Student: The target is an AraC/XylS-type helix-turn-helix domain protein from Paenibacillus, and the binder is a nanobody.

Target sequence: MREIQSKYGLQDLICWMDVIIQKWMEQTRKEMGEKKSNKLVEQVKHYVEMNYAEEISFEAIAKGLFVHPKYLSQLFKRVTGENFVSYVNGYRIQRAMELLQSGHYMVYEVSEMTGFRNATYFSQVFKMLTGKSPSEVG

Starting nanobody: EVKLVESGGGLVQPGGSLRLSCAASGSLSSLDSVGWYRQTPGKQRDLVADIDDDGTTNYGDSVKGRFTISRDNTKNTVYLQMNSLKPEDTAVYYCYGDINFTYDYWGQGTQVTVSS

Predicted starting complex, target first:
């Protein structure tokens, strides 16, 4: 009787340890995956912050991070709530607002300093995002 | 080159509905993402909704459950069905699309006003 209970007790303990270990391994995997995803998105944001005034290639960013561009794009949207292009334009326009408000630069200069290909496109994006034309600010 | 033209904006009472359309001059299937942003004067733009080339949809928190985005590639048109409209939905709504994750297209905007 006591020996039978001991054997069943030991097998039950081993099963419980296996269940606990499997749950612990799964949780650790999930936490590492979430940290990697957040790190990738922060690296994209940092790249934009350092390079917004230049031409930006999303494919080159993805290649440098060793991920497929479509995966990175969908991850960026999921984590940040906006498209990559929208994020870049928002950042560029925020910098453009600061430059225009300084009073030191013409509109076309600010457009070029913030990485826009042409002043017409810059003005359209600026008005869409701020509600005002660049000339109304600077 | 893709040209986007919005229609369907207007004045509507709170609780009402509107359907926005965005017609593309080129093939919608050439866009990686297409959708809608909105802006009130003096504020940052908000993502309202978008839909990717694989059909994945994304909605802003303030419109989720009330707005529905869809695309019809045979008509080259993206639709935004807006239900249960509130005064805070008042904005200029812009159709937006991108190609190659680095090149984008914008419509001219259509005004939506929710007011009694």
């Amino acid at each position: 009787m006591r020996e039978i209970q001991s054997k069943y007790g030991l097998q039950d303990l081993i099963c419980w340890m296996d269940v606990i270990i499997q749950k612990w391994m799964e949780q650790t995997r999930k936490e590492m995956g979430e940290k990697k995803s957040n790190k990738l998105v922060e690296q994209v944001k940092h790249y934009v912050e350092m390079n917004y005034a230049e031409e930006i290639s999303f494919e080159a960013i993805a290649k440098g991070l060793f991920v497929h561009p479509k995966y990175l794009s969908q991850l960026f949207k999921r984590v940040t709530g906006e498209n990559f292009v929208s994020y870049v334009n928002g950042y560029r326009i925020q910098r453009a607002m600061e430059l225009l408000q300084s009073g030191h630069y013409m509109v076309y200069e600010v457009s070029e300093m913030t990485g826009f290909r042409n002043a017409t496109y810059f003005s359209q994006v600026f008005k869409m995002l701020t509600g005002k034309s660049p000339s109304e600010v600077g | 080159e893709v040209k986007l033209v919005e229609s369907g904006g207007g004045l509507v009472q709170p609780g009402g509905s509107l359907r926005l359309s965005c017609a593309a001059s080129g093939s919608l299937s050439s866009l990686d993402s297409v959708g809608w942003y909105r802006q009130t004067p003096g504020k940052q733009r908000d993502l309202v909704a978008d839909i990717d080339d694989d059909g994945t949809t994304n909605y802003g928190d303030s419109v989720k459950g009330r707005f529905t985005i869809s695309r019809d590639n045979t008509k080259n048109t993206v639709y935004l069905q807006m239900n249960s409209l509130k005064p805070e939905d008042t904005a200029v709504y812009y159709c937006y699309g991108d190609i190659n994750f680095t090149y984008d297209y914008w419509g001219q905007g259509t005004q939506v006003t929710v007011s009694s």

Where is the site?

Tutor: It is mostly helical, taking in target F58 and E59, the stretch from P69 to S86 with its short loop, and a patch around Y121 and M128. Numbering runs sequentially along each chain, without an antibody scheme. All structures and binding effects here are computed rather than measured, so they may be mistaken.

Student: In the binder's CDR3, Y96 grazes target N83, and F101 rests on target F58 and S73. Would Y96F+F101I be expected to raise or lower binding?

Tutor: Lower it, most likely, so the starting design remains the current lead. No reliable pose emerges, leaving it unclear whether the lost hydroxyl or the lost ring matters.

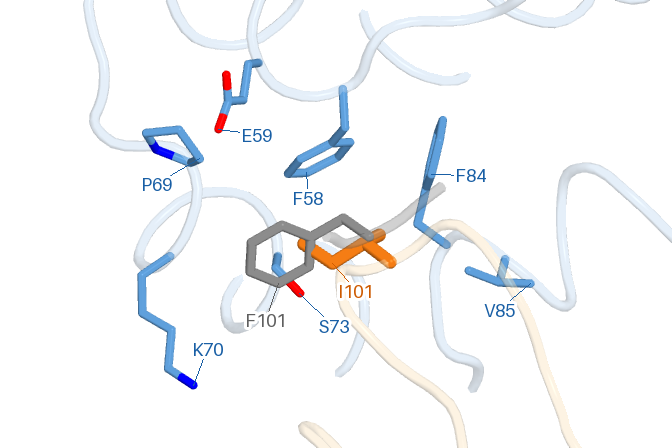
F101I near target F58 and S73, with the old side chain gray, the new one orange and target residues blue. The close-ups each come from a single predicted structure, whose polar contacts are dashed; the text goes by what most predictions agree on, which may be fewer bonds.

Student: Also in CDR3, D104 lies against target V85 and hydrogen-bonds to Y121, while binder Y105 has no lasting contact. Does D104M+Y105E retain less predicted affinity than the current lead?

Tutor: No, it is predicted to hold far more, and both changes carry forward. M104 makes a backbone hydrogen bond to target Y121, E105 finds no regular partner, and binder W106 gains packing on target Q124 and V125. Methionine may suit this partly nonpolar patch better than a charge, but the changes are not separated.

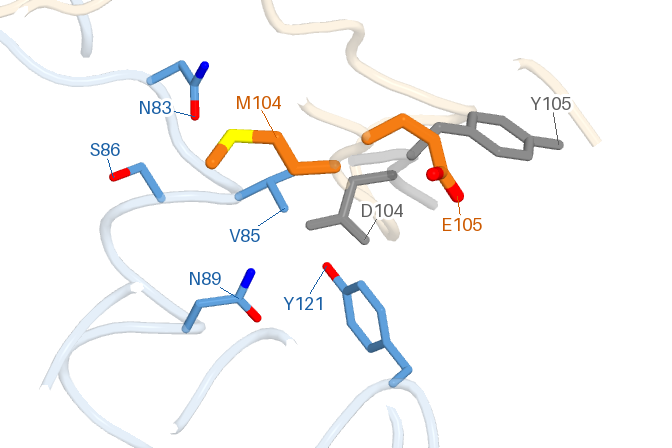
D104M+Y105E with target V85, S86 and Y121.

Student: Binder F101 sits on target F58 and S73, and M104 has that backbone bond. Is F101S+M104E likely to be harmful?

Tutor: Yes, likely harmful. S101 reaches only target F58. E104 keeps the backbone bond, meets target V85 and hydrogen-bonds to N89, but binder D54 loses its salt bridge to target K70, and W106 leaves target V125. Losing the ring, restoring a charge, or both could be responsible.

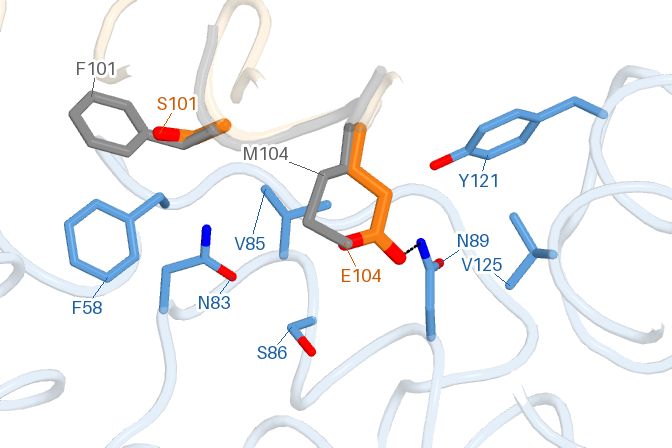
F101S+M104E with target F58, V85, N89 and Y121.

Student: N100 in CDR3 only brushes target E59. Is the N100D mutant likely to gain or lose affinity?

Tutor: Likely neither, and it is not kept. D100 has no persistent contact, so the added charge probably stays clear of the target's glutamate.

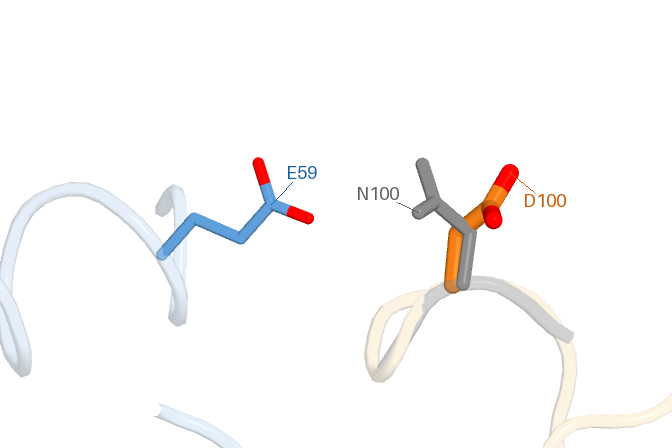
N100D beside target E59.

Student: D98 in CDR3 skims target V85, and F101 still lies on target F58 and S73. Would D98E+F101Y raise or lower predicted binding?

Tutor: Raise it, most likely, and this becomes the current lead. E98 hydrogen-bonds to target N83 and packs against V85, while Y101 covers target F58, E59, P69 and S73. Binder R45 gains target M128, although W106 gives up target Q124 and V125. Both new side chains reach farther, which may explain the gain.

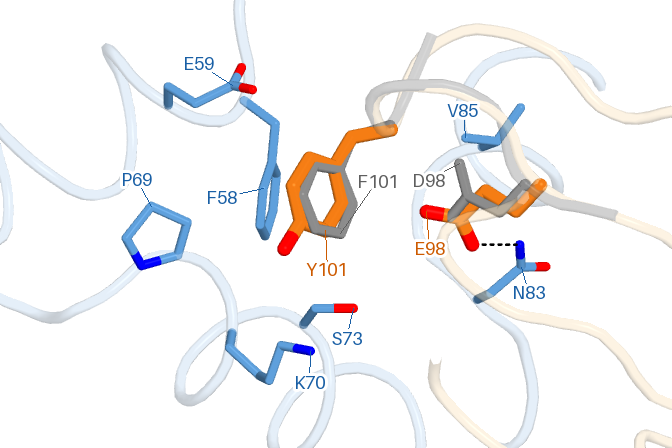
D98E+F101Y with target F58, E59, P69, S73, N83 and V85.

Student: In CDR2, D50 lies against target K77 and forms a salt bridge with it. Is D50K predicted to retain less affinity?

Tutor: Yes, far less by prediction. There is no dependable pose to inspect, but putting a positive charge beside a lysine plausibly turns attraction into repulsion.

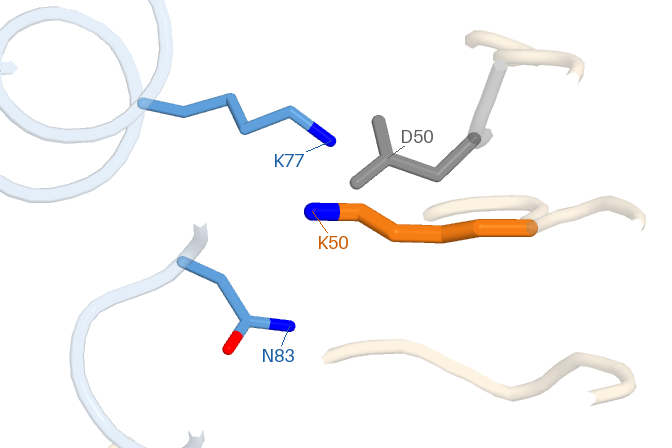
D50K with target K77 and N83.

Student: S33 in CDR1 hydrogen-bonds to target K77. Is S33T likely to harm binding?

Tutor: No, likely neutral, and serine stays. T33 only grazes K77. Binder D52 loses its hydrogen bond to target Q74, and D53 its salt bridge to target K70, while binder L47 gains a bond between its backbone and that of target G81. The extra methyl may shift contacts with little net cost.

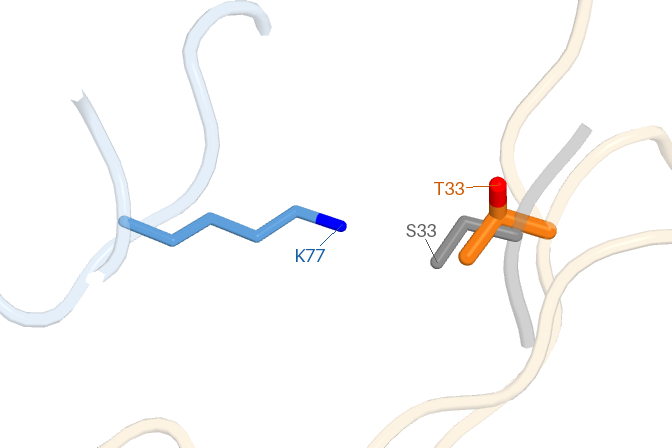
S33T beside target K77.

Student: Binder D50 and D52 both form salt bridges with target K77, and D52 also hydrogen-bonds to target Q74. Should D50E+D52G gain or lose affinity?

Tutor: It is likely to lose a great deal, and it cannot be placed with confidence. Glycine removes a carboxylate and loosens the backbone, while the longer glutamate may misplace the other. Either could disrupt the pairing with K77.

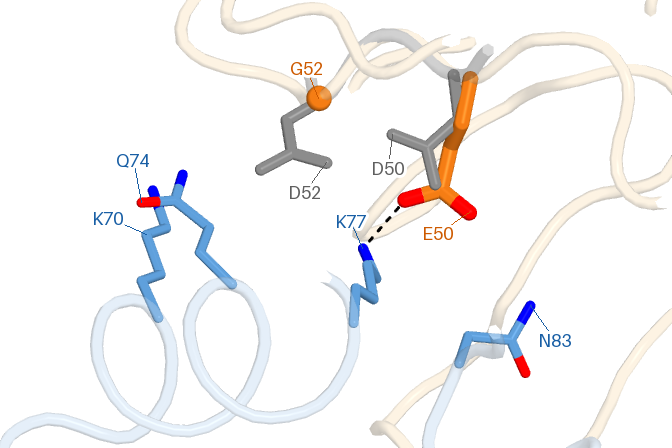
D50E+D52G with target Q74 and K77.

Student: Binder E98 hydrogen-bonds to target N83 and rests on V85. Would E98W be expected to raise or lower binding?

Tutor: Lower it sharply, most likely. No convincing pose results, but a bulky indole may not fit where the slim, polar glutamate does.

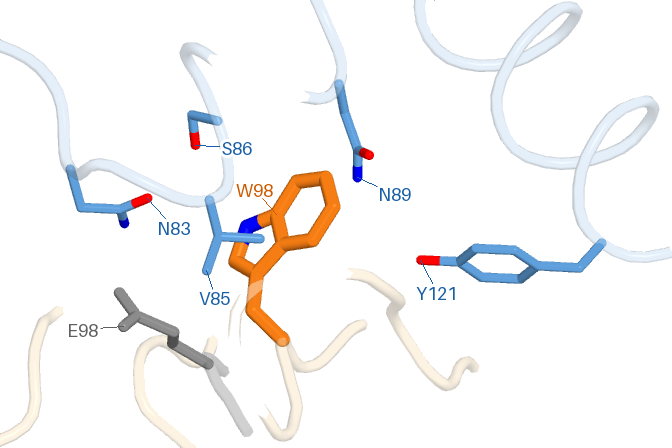
E98W with target N83, V85 and S86.

Student: D54 in CDR2 pairs with target K70, and binder Y101 spans target F58, E59, P69 and S73. Does D54N+Y101E retain less modelled affinity?

Tutor: Yes, it is expected to retain far less. N54 hardly reaches K70, E101 keeps only target F58, and binder D52 loses its bond to target Q74. The mutant gives up a salt bridge and replaces a ring with an acid near target E59, and either may be costly.

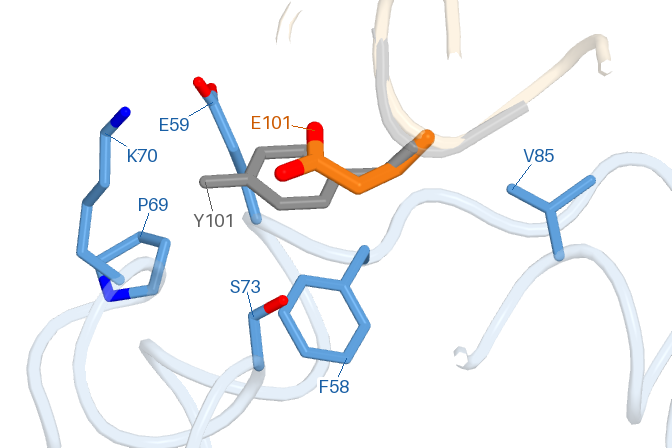
Y101E with target F58, E59, P69 and S73.

Student: Binder D52 engages target Q74 and K77, while Y96 lightly touches target K77 and N83. Is D52S+Y96H likely to be harmful?

Tutor: Yes, likely very harmful, with no trustworthy pose. Serine cannot form the salt bridge to K77, which is a plausible cause, though histidine may contribute.

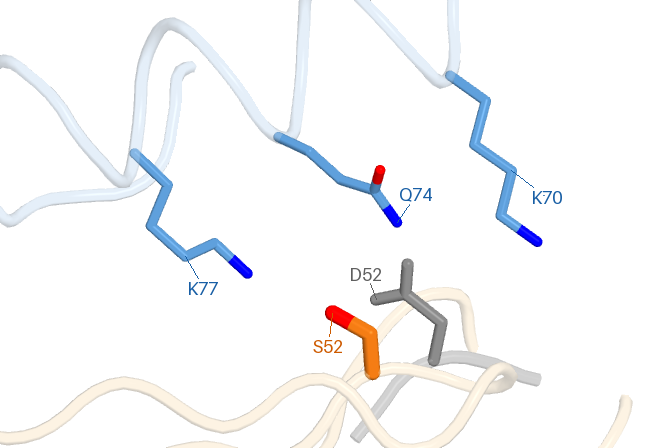
D52S with target K70, Q74 and K77.

Student: The binder's N58, in CDR2, just reaches target K77. Is N58F likely to gain or lose affinity?

Tutor: Likely to gain, and it becomes the current lead. Binder F58 lies against target K77 and R78. Lysine and arginine carry hydrocarbon stems beneath their charged tips, and the ring probably takes advantage of them.

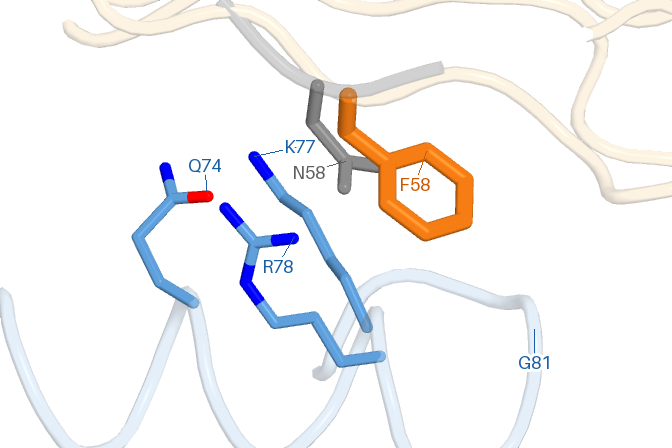
Binder N58F with target K77 and R78.

Student: D32 in CDR1 has no stable contact, and T56 in CDR2 rests on target Q74. Would D32Y+T56V raise or lower predicted binding?

Tutor: Neither; it would likely leave binding about the same, so the current lead stands. Y32 skims target E59, V56 skims Q74, and binder D54 gains packing against target K70. These shifts seem too small to matter.

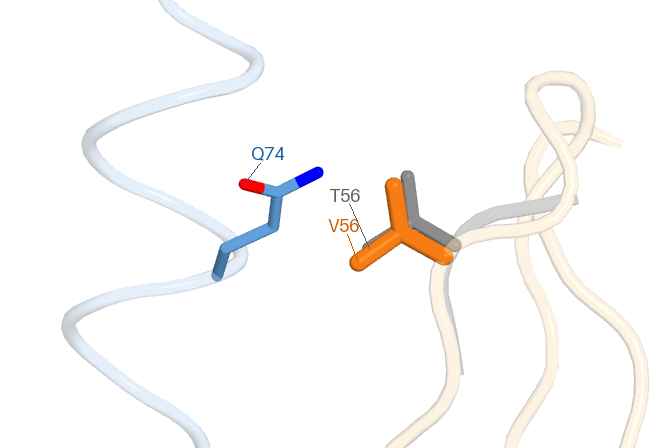
T56V beside target Q74.

Student: T102 in CDR3 grazes target V85 and Y121, and binder D32 remains unengaged. Is D32Y+T102S expected to retain less affinity?

Tutor: No, probably about the same, and it is set aside. Y32 brushes target E59, and S102 brushes target I56, V85 and Y121. Binder E98 loses its hydrogen bond to target N83. Both changed positions appear peripheral.

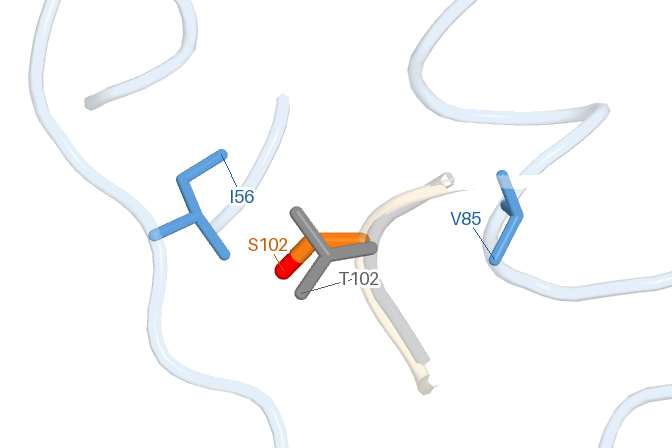
T102S with target I56 and V85.

Student: With binder T56 lying on target Q74, is T56V alone likely to be harmful?

Tutor: No, likely neutral, and threonine stays. V56 also packs against Q74, though binder Y94 loses contact with target M128. Valine has threonine's shape, which suggests the hydroxyl is dispensable.

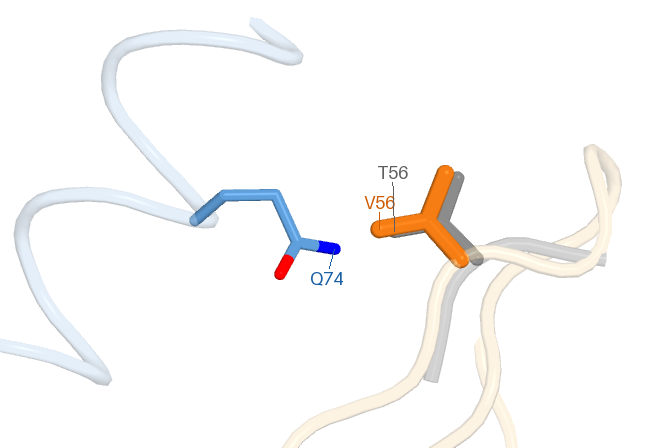
T56V with target Q74.

Student: And D32Y alone, where the binder's aspartate has no regular partner: is it likely to gain or lose affinity?

Tutor: Likely neither; affinity probably holds, and the change is dropped. Y32 again grazes target E59, and binder E98 again loses its bond to target N83, so that bond may not be essential.

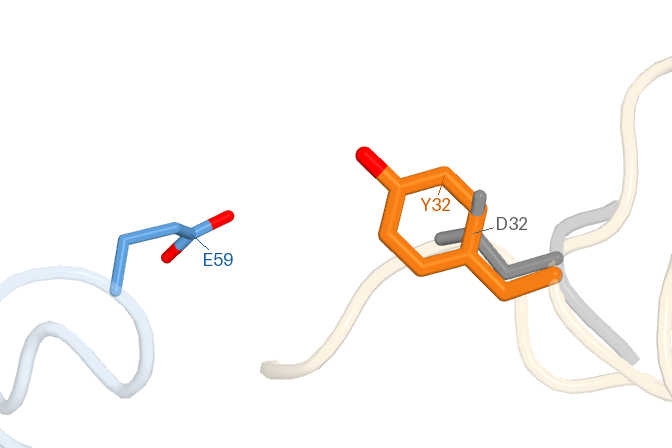
D32Y beside target E59.

Student: Binder F58 lies on target K77 and R78, and E105 makes no lasting contact. Would F58I+E105Y be expected to raise or lower binding?

Tutor: Neither, most likely, so the current lead stays. I58 packs against target Q74, K77 and R78, and Y105 against target Y121. Binder S33 gains a hydrogen bond to K77, while Y37 trades its bond to target S86 for packing on target E82. A nonaromatic hydrophobe may suffice at binder position 58, unless Y105 is masking a loss.

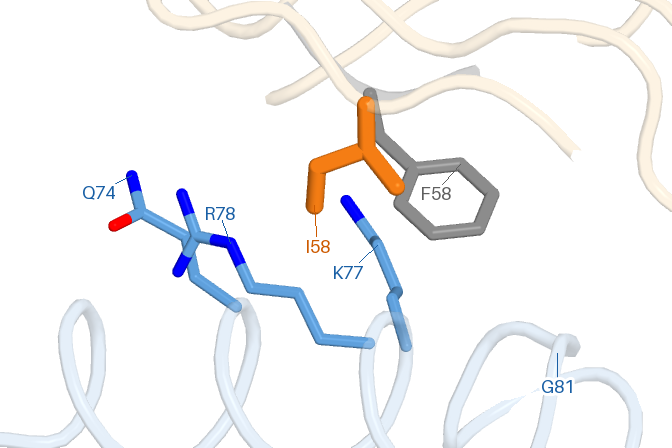
Binder F58I with target Q74, K77 and R78.

Student: Binder Y101 covers target F58, E59, P69 and S73. Does Y101F retain less predicted affinity?

Tutor: No, it is predicted to retain about the same, and tyrosine stays. F101 packs only against target F58, and binder D52 loses its bond to target Q74, so contacts alone don't explain the tie. The hydroxyl seems optional, hinting that D98E mattered more in the earlier pair, though the background now differs.

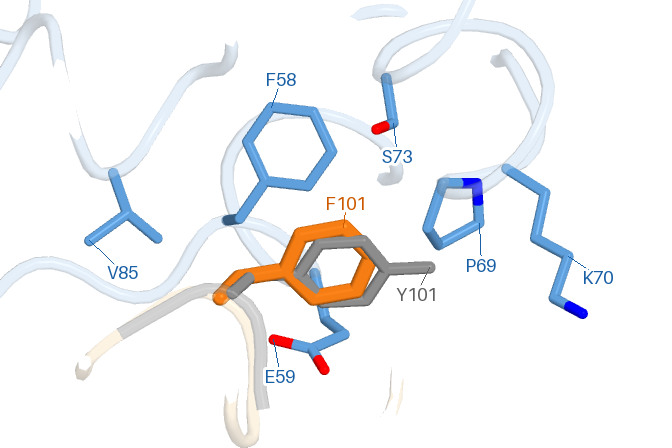
Y101F with target F58, E59, P69 and S73.

Student: Which design comes out best overall?

Tutor: The one carrying N58F+D98E+F101Y+D104M+Y105E, which is predicted to bind far better than the start and has a confidently modelled interface.

Its sequence: EVKLVESGGGLVQPGGSLRLSCAASGSLSSLDSVGWYRQTPGKQRDLVADIDDDGTTFYGDSVKGRFTISRDNTKNTVYLQMNSLKPEDTAVYYCYGEINYTYMEWGQGTQVTVSS

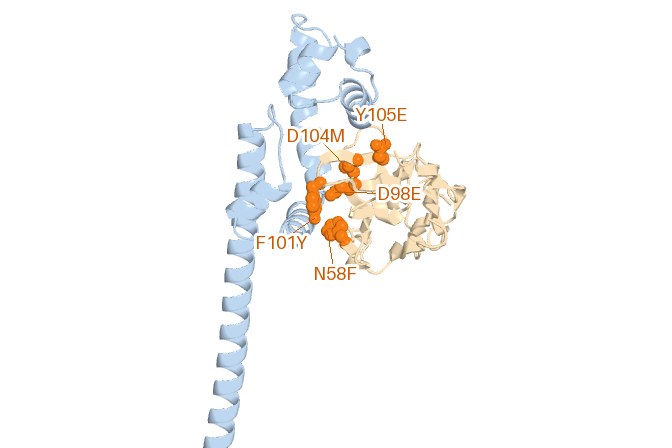
The whole final complex, with the target pale blue, the binder pale orange and side chains that differ from the start as orange spheres.

Student: So what does this target want from a binder?

Tutor: The predictions favor acids in CDR2 facing the target's lysines, with binder D50 and D52 at K77 and binder D53 at K70. Beside them, they favor a hydrophobic side chain at binder position 58, lying along target K77 and R78.

In CDR3, they favor an aromatic ring at 101 against target F58, glutamate at 98 near target N83 and V85, and probably methionine at 104, which packs on target N83, V85 and S86 in the final model. The framework contributes too: Y37 hydrogen-bonds to target N83 and S86, L47 rests on target K77, G81 and E82, and R45, Y94 and W106 gather around target M128.

The changes tried at binder positions 32, 33, 56, 100 and 102 make little predicted difference. The predictions argue against lysine at 50 and tryptophan at 98 and, on the less direct evidence of paired changes, against removing the CDR2 acids or the ring at 101.